An antibody against an RQC tRNA-binding factor: reading the interface one substitution at a time

A single aspartate, sitting on a loop of the target between strands, gives this binding site much of its character. It is a fixed negative charge at the edge of a surface that is otherwise a mixture of greasy and polar side chains, and a binder that covers it has to answer that charge somehow. The target is the RQC P-site tRNA stabilizing factor from Bacillota, a protein that helps bacteria rescue stalled ribosomes. The binder is an antibody Fv, a heavy-chain and a light-chain variable domain. Every structure and every outcome below comes from a structure prediction model, not from a measurement.

Target sequence: MRVDKFLKVSRLIKRRTLAKEICDSGRVEVNGRVAKAGTEVNVGDTLVIRFGQRILTVRIDQIVEQIRKENVLELYTVLQDEKRRSSREDSDEEDEDDLDD

Starting antibody, heavy chain then light chain: VH: DVQLQESGPSLVKPSQTLSLTCSVTGDSISSNQWSWIRKFPGNRLEYMGYVLGNGSTNYNPSLKSRISITRDTSKNQYYLDLNSVTTEDTATYYCANNPDRYWGQGTLVTVSA VL: DIVLTQSPATLSVTPGNSVSLSCRASQSVTNNLHWYQQKSHESPRLLIKAASYLMSGIPSRFSGSGSGTDFTLSINSVETEDFGMYFCQQVTLSSITFGGGTKLEIK

Folding the sequences together gives this model.
């Protein structure tokens, strides 16, 4: 599955167009290598996602084409979630996304 | 379905290398994460480390000087080598598939003179 | 290293009663705490992910709560198949550690 699609399906990034843009700006790594939106991902891969001042690291646990919003935590395990200590504004960049079904 | 099976010696002498094999069926080890975990007498679990399908490894820092986890994709097997064992390394050893959903049944390894 | 301390070490319960098992982390793990069950002669099974997410196929009598350093696994109306070992686990980029376990046994 493409990493941009996985980010959307898992709700780690709410909109696929934003997921593609974040990948193509070099803010996503797959297994320690910078990924493009079309990079293939598999179960067991480690994703590093840079949301401005927030760095989220997850391990992929399942890959599915669709999942209910309440079940998305079955798809990944959070390994690390770093926030810049002095900034509360970093979450605002992510909160501008609307979640559509 | 994925199945994992540990194999190797049940008795190892102190100062020797403990070597175990995990044989995997039902999936290719060329992708995913493949782990070794051990359970000591008294039921304490210790995560030892993993190897990815591409050969990259991650080891528990407490074992880093003694542990090696490798794989052979042509045999669909991965391996544990633990050097310089002592009686404190006596445990049941498990191999497990990422994300630790499928486990082998475990093999007891005793370290004694 | 993050140390996970489980208490009690052994918990005796009559089937039908409810129990709570404790896991305390030496430093905050936010909600990145997971619960495993291991019955005799079986491999461990993941029950709860991320402190409170009940895995598919796990009976609804199991639930998890807590964040930071203090976590609880609860079992409402314990059934005979629930006896065995319970482990908490934390997973970070740098380490994966288990608690010492709680043995749930028949009273």

Residues are numbered sequentially along each chain, so the antibody numbers do not follow a standard antibody scheme.

The aspartate is target Asp61. In the starting model, light-chain Lys49, a framework residue, forms a salt bridge with it and also hydrogen-bonds to the backbone of target Leu73 and Tyr76. Next to it, light-chain Tyr53 in CDR-L2 covers target Asn71, Leu73 and Glu74. Light-chain Asn32, Val91 and Leu93 lie along the target strand from Thr77 to Gln80. The heavy chain covers the other side, where Gln33 and Asn98 hydrogen-bond to target Arg59. Each mutant below is built on the parent sequence, meaning the best design found up to that point.

The first mutant changes light-chain Lys49 to Arg. The modelled interface deteriorates badly, and the parent sequence stays as it is. In the parent, Lys49 pairs with target Asp61 and reaches the backbone of Leu73 and Tyr76. Arginine keeps the positive charge, yet the model no longer settles on a confident placement, so its new contacts cannot be read. Charge alone is apparently not enough here; the larger arginine head group may not suit a space that lysine fills.

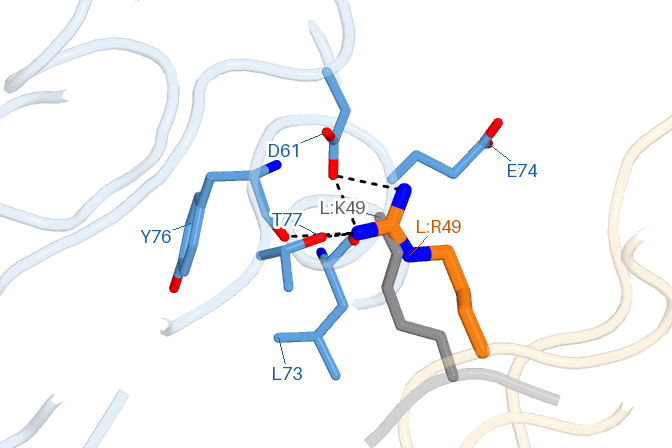
Light-chain Lys49 to Arg, with the old side chain in gray, the new one in orange and target residues including Asp61, Leu73 and Tyr76 in blue. The close-ups each come from a single predicted structure, whose polar contacts are dashed; the discussion ignores those that don't recur across predictions.

The next substitution is light-chain Tyr53 to Asn, in CDR-L2. It is predicted to be harmful, and it is not kept. Tyr53 hydrogen-bonds to target Asn71 and Glu74 and packs against both of them and Leu73. Asn53 keeps only the packing on Leu73, although light-chain Lys49 picks up a hydrogen bond to the backbone of Glu74. The likely reason is size: asparagine is polar, but it lacks the broad aromatic ring that covers this patch.

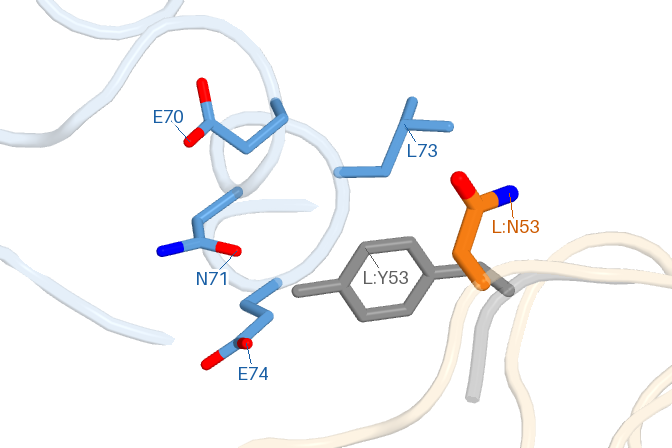
Light-chain Tyr53 to Asn, shown with target Asn71, Leu73 and Glu74.

The same position then receives an acid, Tyr53 to Glu in the light chain. This is a large predicted loss, and the tyrosine remains in the parent sequence. The contacts with target Asn71, Leu73 and Glu74 can no longer be assigned, because the model finds no placement it trusts. A plausible explanation is charge: a new glutamate would face target Glu74, and like charges repel.

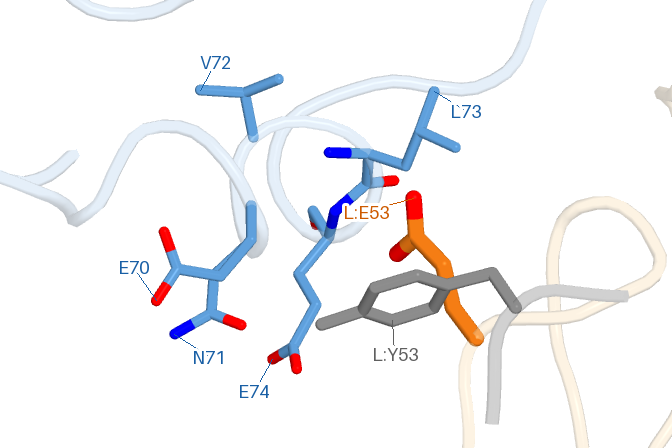
Light-chain Tyr53 to Glu, laid onto the parent pose, with target Asn71, Leu73 and Glu74.

Three light-chain substitutions come together in the following mutant: Lys49 to Thr, Tyr53 to Ser and Leu93 to Arg. The modelled interface deteriorates severely, and none of the three is carried forward. In the parent, Lys49 holds target Asp61, Tyr53 covers Asn71, Leu73 and Glu74, and Leu93 in CDR-L3 packs on Thr57 and Gln80. No reliable pose replaces that arrangement. Threonine cannot supply lysine's positive charge, which may contribute, but the three changes cannot be separated here.

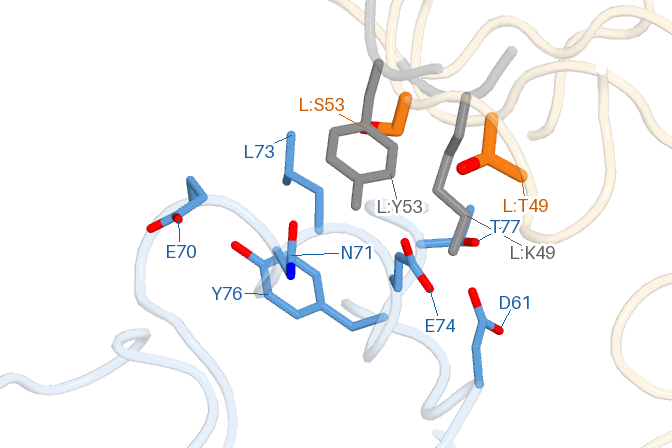
Light-chain Lys49 to Thr and Tyr53 to Ser, laid onto the parent pose, near target Asp61, Leu73 and Glu74.

Light-chain Tyr53 to Asp tries the shorter acid on its own. It too is predicted to be strongly harmful, so the parent sequence is unchanged. Again the tyrosine's hydrogen bonds and packing give way to an interface the model cannot place with confidence. Aspartate is smaller than tyrosine and carries the same charge as target Glu74, and both features probably count against it.

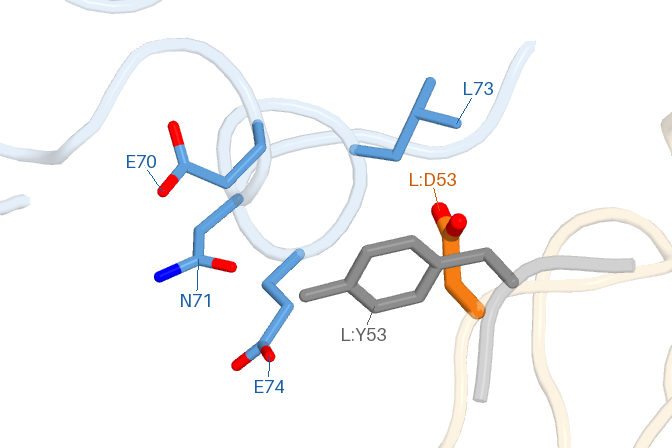
Light-chain Tyr53 to Asp, laid onto the parent pose, with target Asn71, Leu73 and Glu74.

Another triple mutant combines heavy-chain Arg101 to Thr, light-chain Tyr53 to His and light-chain Leu93 to Val. The modelled interface deteriorates, though less drastically than with the acids, and the parent sequence stands. His53 still packs on target Leu73 and Glu74 and hydrogen-bonds to Glu74, but loses Asn71. Val93 keeps Thr57 and Gln80 and adds Leu79. Heavy-chain Arg101 has only a marginal contact with target Gln62, and Thr101 has no steady one. The smaller ring of histidine may cover less than tyrosine does, but the result belongs to the set of three.

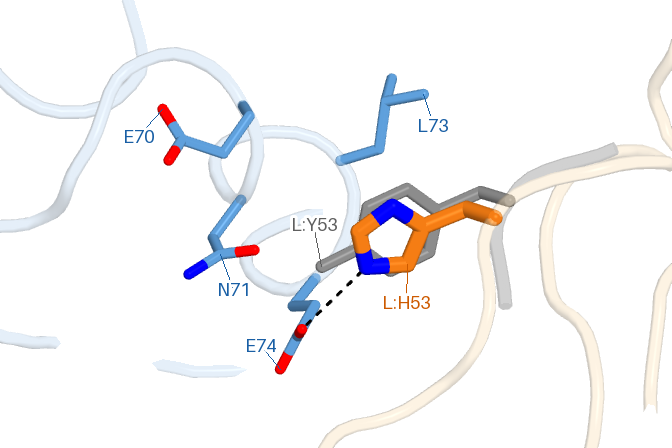
Light-chain Tyr53 to His, shown with target Asn71, Leu73 and Glu74.

Attention moves to the heavy chain with Asn32 to Gly and Gln33 to Leu in CDR-H1, plus Leu52 to Ile in CDR-H2. The modelled interface improves, and all three substitutions enter the parent sequence. Asn32 had packed on target Val43, and Gly32 makes only slight contact there. Gln33 had hydrogen-bonded to target Arg59, whereas Leu33 packs against it. Ile52 now packs on Gly44, where Leu52 had little hold. The packing of heavy-chain Pro99 on Asp61 is lost. One reading is that greasy side chains can lie well against the long carbon chain of Arg59, but the gain cannot be assigned to any one of the three.

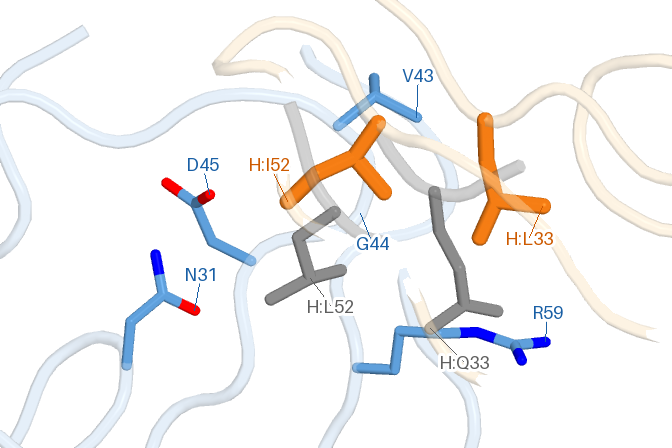
Heavy-chain Gln33 to Leu and Leu52 to Ile, beside target Val43, Gly44 and Arg59.

On this new parent, light-chain Asn32 in CDR-L1 becomes Ser. The substitution is predicted to be helpful, and it is carried forward. Asn32 had packed on target Val78; Ser32 instead uses its side chain to hydrogen-bond to the backbone of Val78. Light-chain Leu93 also gains a backbone-to-backbone hydrogen bond with target Leu79. Serine is small and polar, which perhaps lets the light chain sit well along this strand.

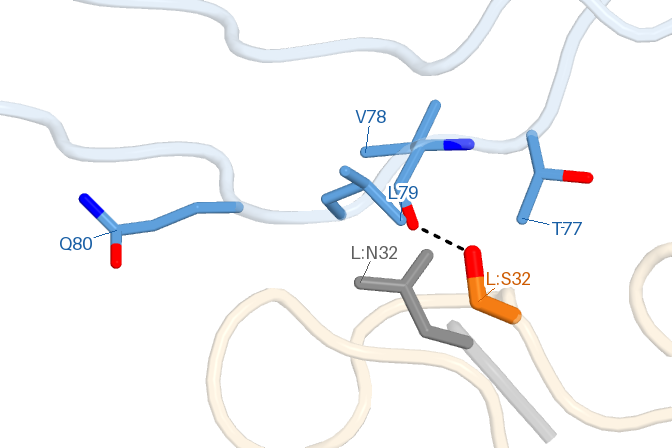
Light-chain Asn32 to Ser, with target Thr77, Val78 and Leu79.

The next mutant carries three light-chain changes: Thr30 to Asn, Leu93 to Trp and Ile96 to Thr. The modelled interface deteriorates, so the parent sequence is kept. On paper there are gains. Asn30 hydrogen-bonds to the backbone of target Asp81, and Trp93 packs on Thr46, Thr57 and Leu79 while keeping the backbone hydrogen bond to Leu79. Thr96 loses the faint contact that Ile96 had with Arg59. The contacts do not explain the poorer result, and extra contact evidently does not guarantee a better prediction.

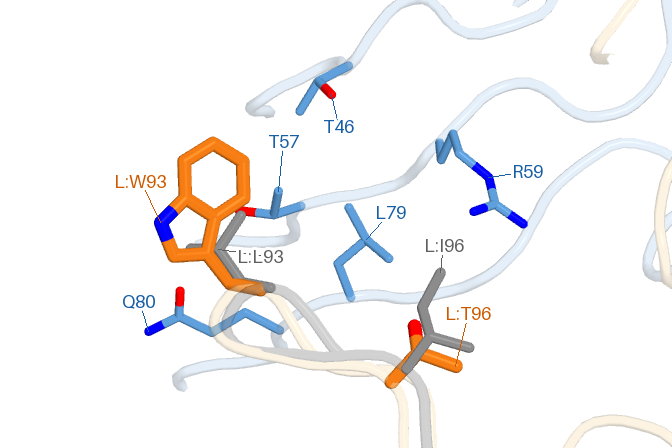
Light-chain Leu93 to Trp and Ile96 to Thr, near target Thr57, Arg59 and Leu79.

Heavy-chain Ile52 to Phe is then combined with light-chain Ser32 to Asn and Leu93 to Ile. This combination is predicted to be very harmful and is dropped. The whole pose shifts. Phe52 loses its packing on target Gly44, Asn32 returns to packing on Val78 in place of the hydrogen bond to its backbone, and Ile93 packs on Thr57 and Gln80 instead of Leu79. Light-chain Tyr53 loses its hydrogen bond to Asn71, and Val91 its packing on Thr77. Phenylalanine may be too bulky beside a glycine, but the mutant cannot prove it.

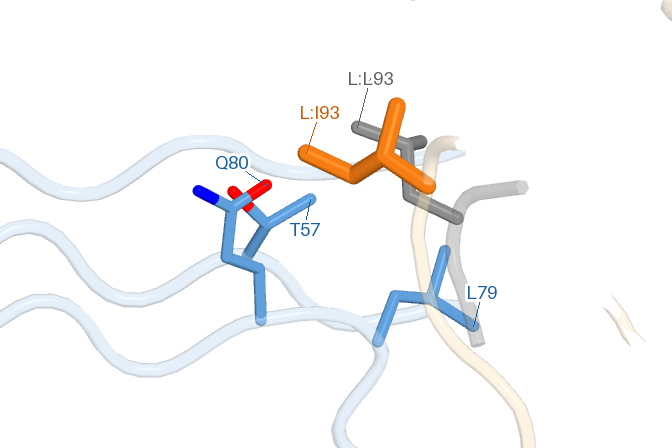
Light-chain Leu93 to Ile in the triple mutant, with target Thr57, Leu79 and Gln80.

Light-chain Leu93 to Ile is next tried alone. It is predicted to be harmless, with the outcome essentially level, and the parent sequence keeps its leucine. Ile93 retains the backbone hydrogen bond with target Leu79 and the packing there, and adds Gln80. The two side chains are equally greasy and the same size, which fits the result. It also suggests that the heavy loss in the previous mutant owes more to the other two changes, or to the combination, than to this one.

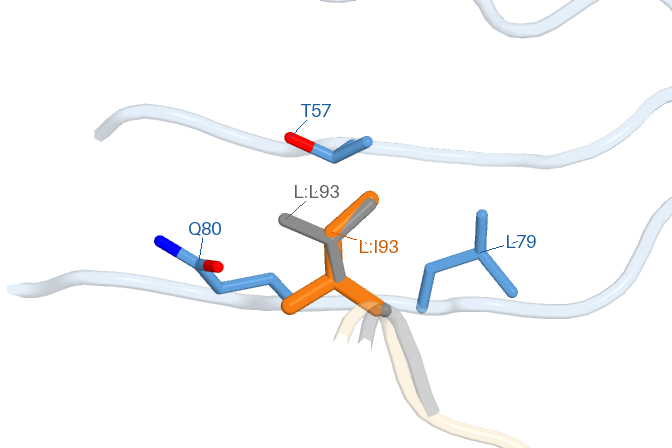
Light-chain Leu93 to Ile as a single substitution, with target Thr57, Leu79 and Gln80.

Back in the heavy chain, Gly32 to Asn and Leu33 to Gln restore two of the starting residues, and Asn98 to Leu in CDR-H3 is new. The modelled interface deteriorates, and the parent sequence is retained. Asn32 packs on target Val43 again, but Gln33 makes only weak contact with Val43, Gly44 and Arg59, where Leu33 had packed on Arg59. Leu98 packs on Val43 and Arg59. Losing the greasy Leu33 may matter, since glutamine does not recover its old hydrogen bond, though the three effects remain mixed.

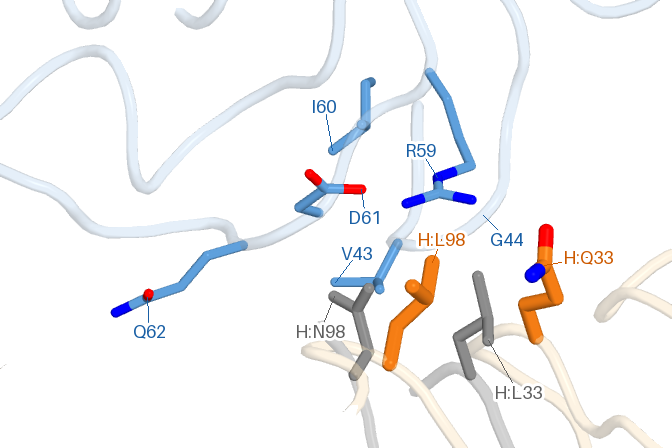
Heavy-chain Asn98 to Leu and Leu33 to Gln, around target Val43, Arg59 and Asp61.

A further light-chain triple changes Ser32 to Val, Lys49 to His and Tyr53 to Met. It is predicted to be severely harmful, and nothing from it is kept. The parent's hydrogen bond to the Val78 backbone, its salt bridge to Asp61 and its tyrosine contacts with Asn71, Leu73 and Glu74 are all put at risk together, and no confident pose emerges. Histidine is usually a weaker positive charge than lysine, a possible factor among several.

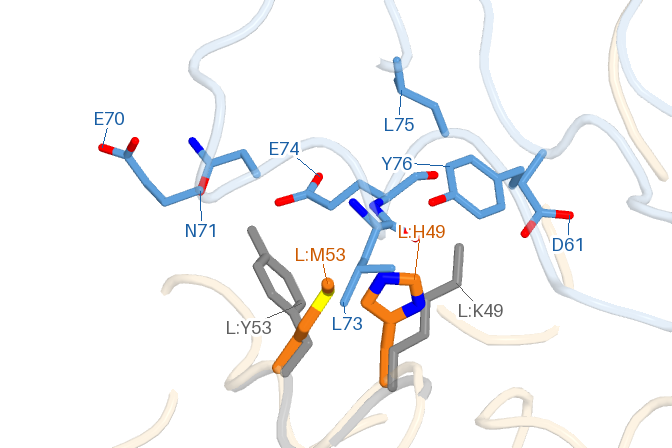
Light-chain Lys49 to His and Tyr53 to Met, laid onto the parent pose, near target Asp61, Leu73 and Glu74.

Light-chain Ser32 to Ile tests a greasy residue there by itself. The modelled interface deteriorates, and serine stays. Ile32 packs on target Val78 and Gln80, but the hydrogen bond to the Val78 backbone disappears, as do the Leu93 backbone hydrogen bond with Leu79 and the packing of Lys49 on Leu73. Isoleucine has no polar group in its side chain to replace the serine's hydrogen bond, which probably costs more than the added packing returns.

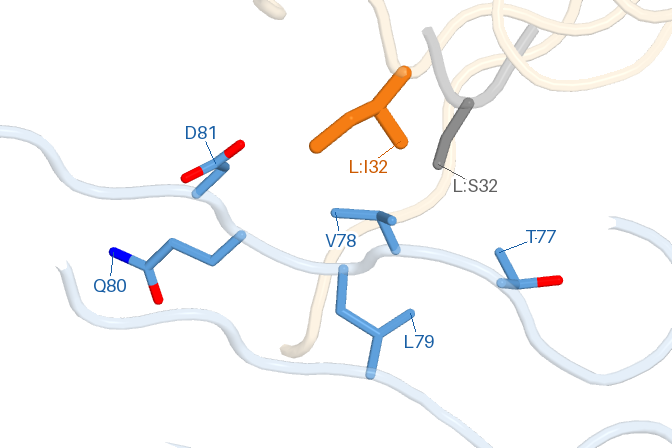
Light-chain Ser32 to Ile, with target Val78, Leu79 and Gln80.

Heavy-chain Gly55 to Asp, in CDR-H2, is a single substitution away from the contact surface. The modelled interface improves, and Asp55 joins the parent sequence. Neither the glycine nor the aspartate has a steady contact with the target, so the contacts offer no explanation for the gain.

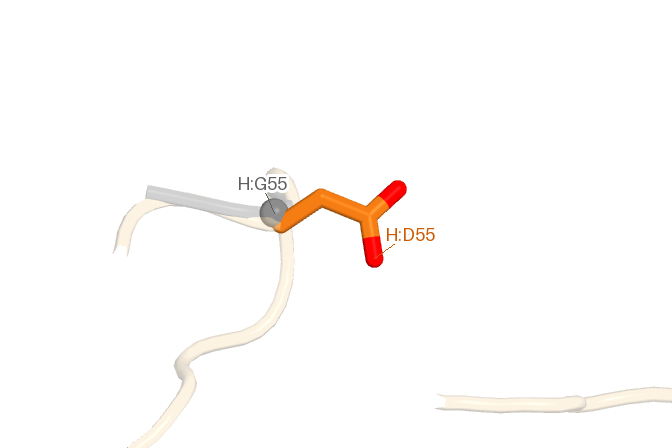
Heavy-chain Gly55 to Asp, with no target residue close enough to be drawn.

That mutant is the best design overall, and it is predicted to be far better than the starting antibody. It differs by Gly32, Leu33, Ile52 and Asp55 in the heavy chain and Ser32 in the light chain. In its confident model, heavy-chain Arg101 also forms a salt bridge with target Glu74, and Asn98 hydrogen-bonds to Gln62.

Final antibody, heavy chain then light chain: VH: DVQLQESGPSLVKPSQTLSLTCSVTGDSISSGLWSWIRKFPGNRLEYMGYVIGNDSTNYNPSLKSRISITRDTSKNQYYLDLNSVTTEDTATYYCANNPDRYWGQGTLVTVSA VL: DIVLTQSPATLSVTPGNSVSLSCRASQSVTNSLHWYQQKSHESPRLLIKAASYLMSGIPSRFSGSGSGTDFTLSINSVETEDFGMYFCQQVTLSSITFGGGTKLEIK

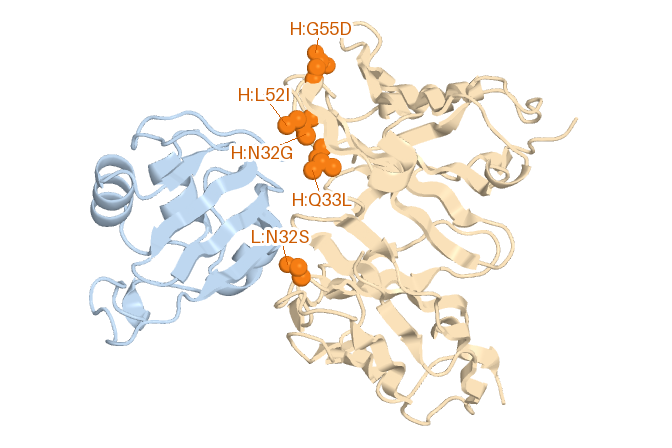
The whole final complex, with the target in pale blue, the binder in pale orange and the side chains that differ from the start as orange spheres.

What does this target want from a binder? The predictions favor a light chain that carries most of the interface. At light-chain 49, keep lysine to meet Asp61 and the nearby backbone: arginine alone is a large loss, and threonine and histidine fail in company. At light-chain 53, keep tyrosine over Asn71, Leu73 and Glu74. Asparagine falls short and the acids do far worse, so avoid negative charge beside Glu74; serine, histidine and methionine also appear only in losing combinations. At light-chain 32, the predictions favor small, polar serine over asparagine or isoleucine. At light-chain 93, a medium-sized greasy residue serves, with leucine and isoleucine interchangeable; arginine, valine and tryptophan are tried only alongside other changes, so their own effects stay open.

On the heavy chain, the evidence is looser. Leucine at 33 against Arg59 and isoleucine at 52 against Gly44 belong to an improving set, and mutants that replace either one do worse, but always with other changes present. Aspartate at 55 is favored on its own, for reasons the contacts do not reveal. The broader lesson is to protect the lysine and tyrosine first, match the strand with small polar or modest greasy side chains, and not to assume that more contact means a better binder.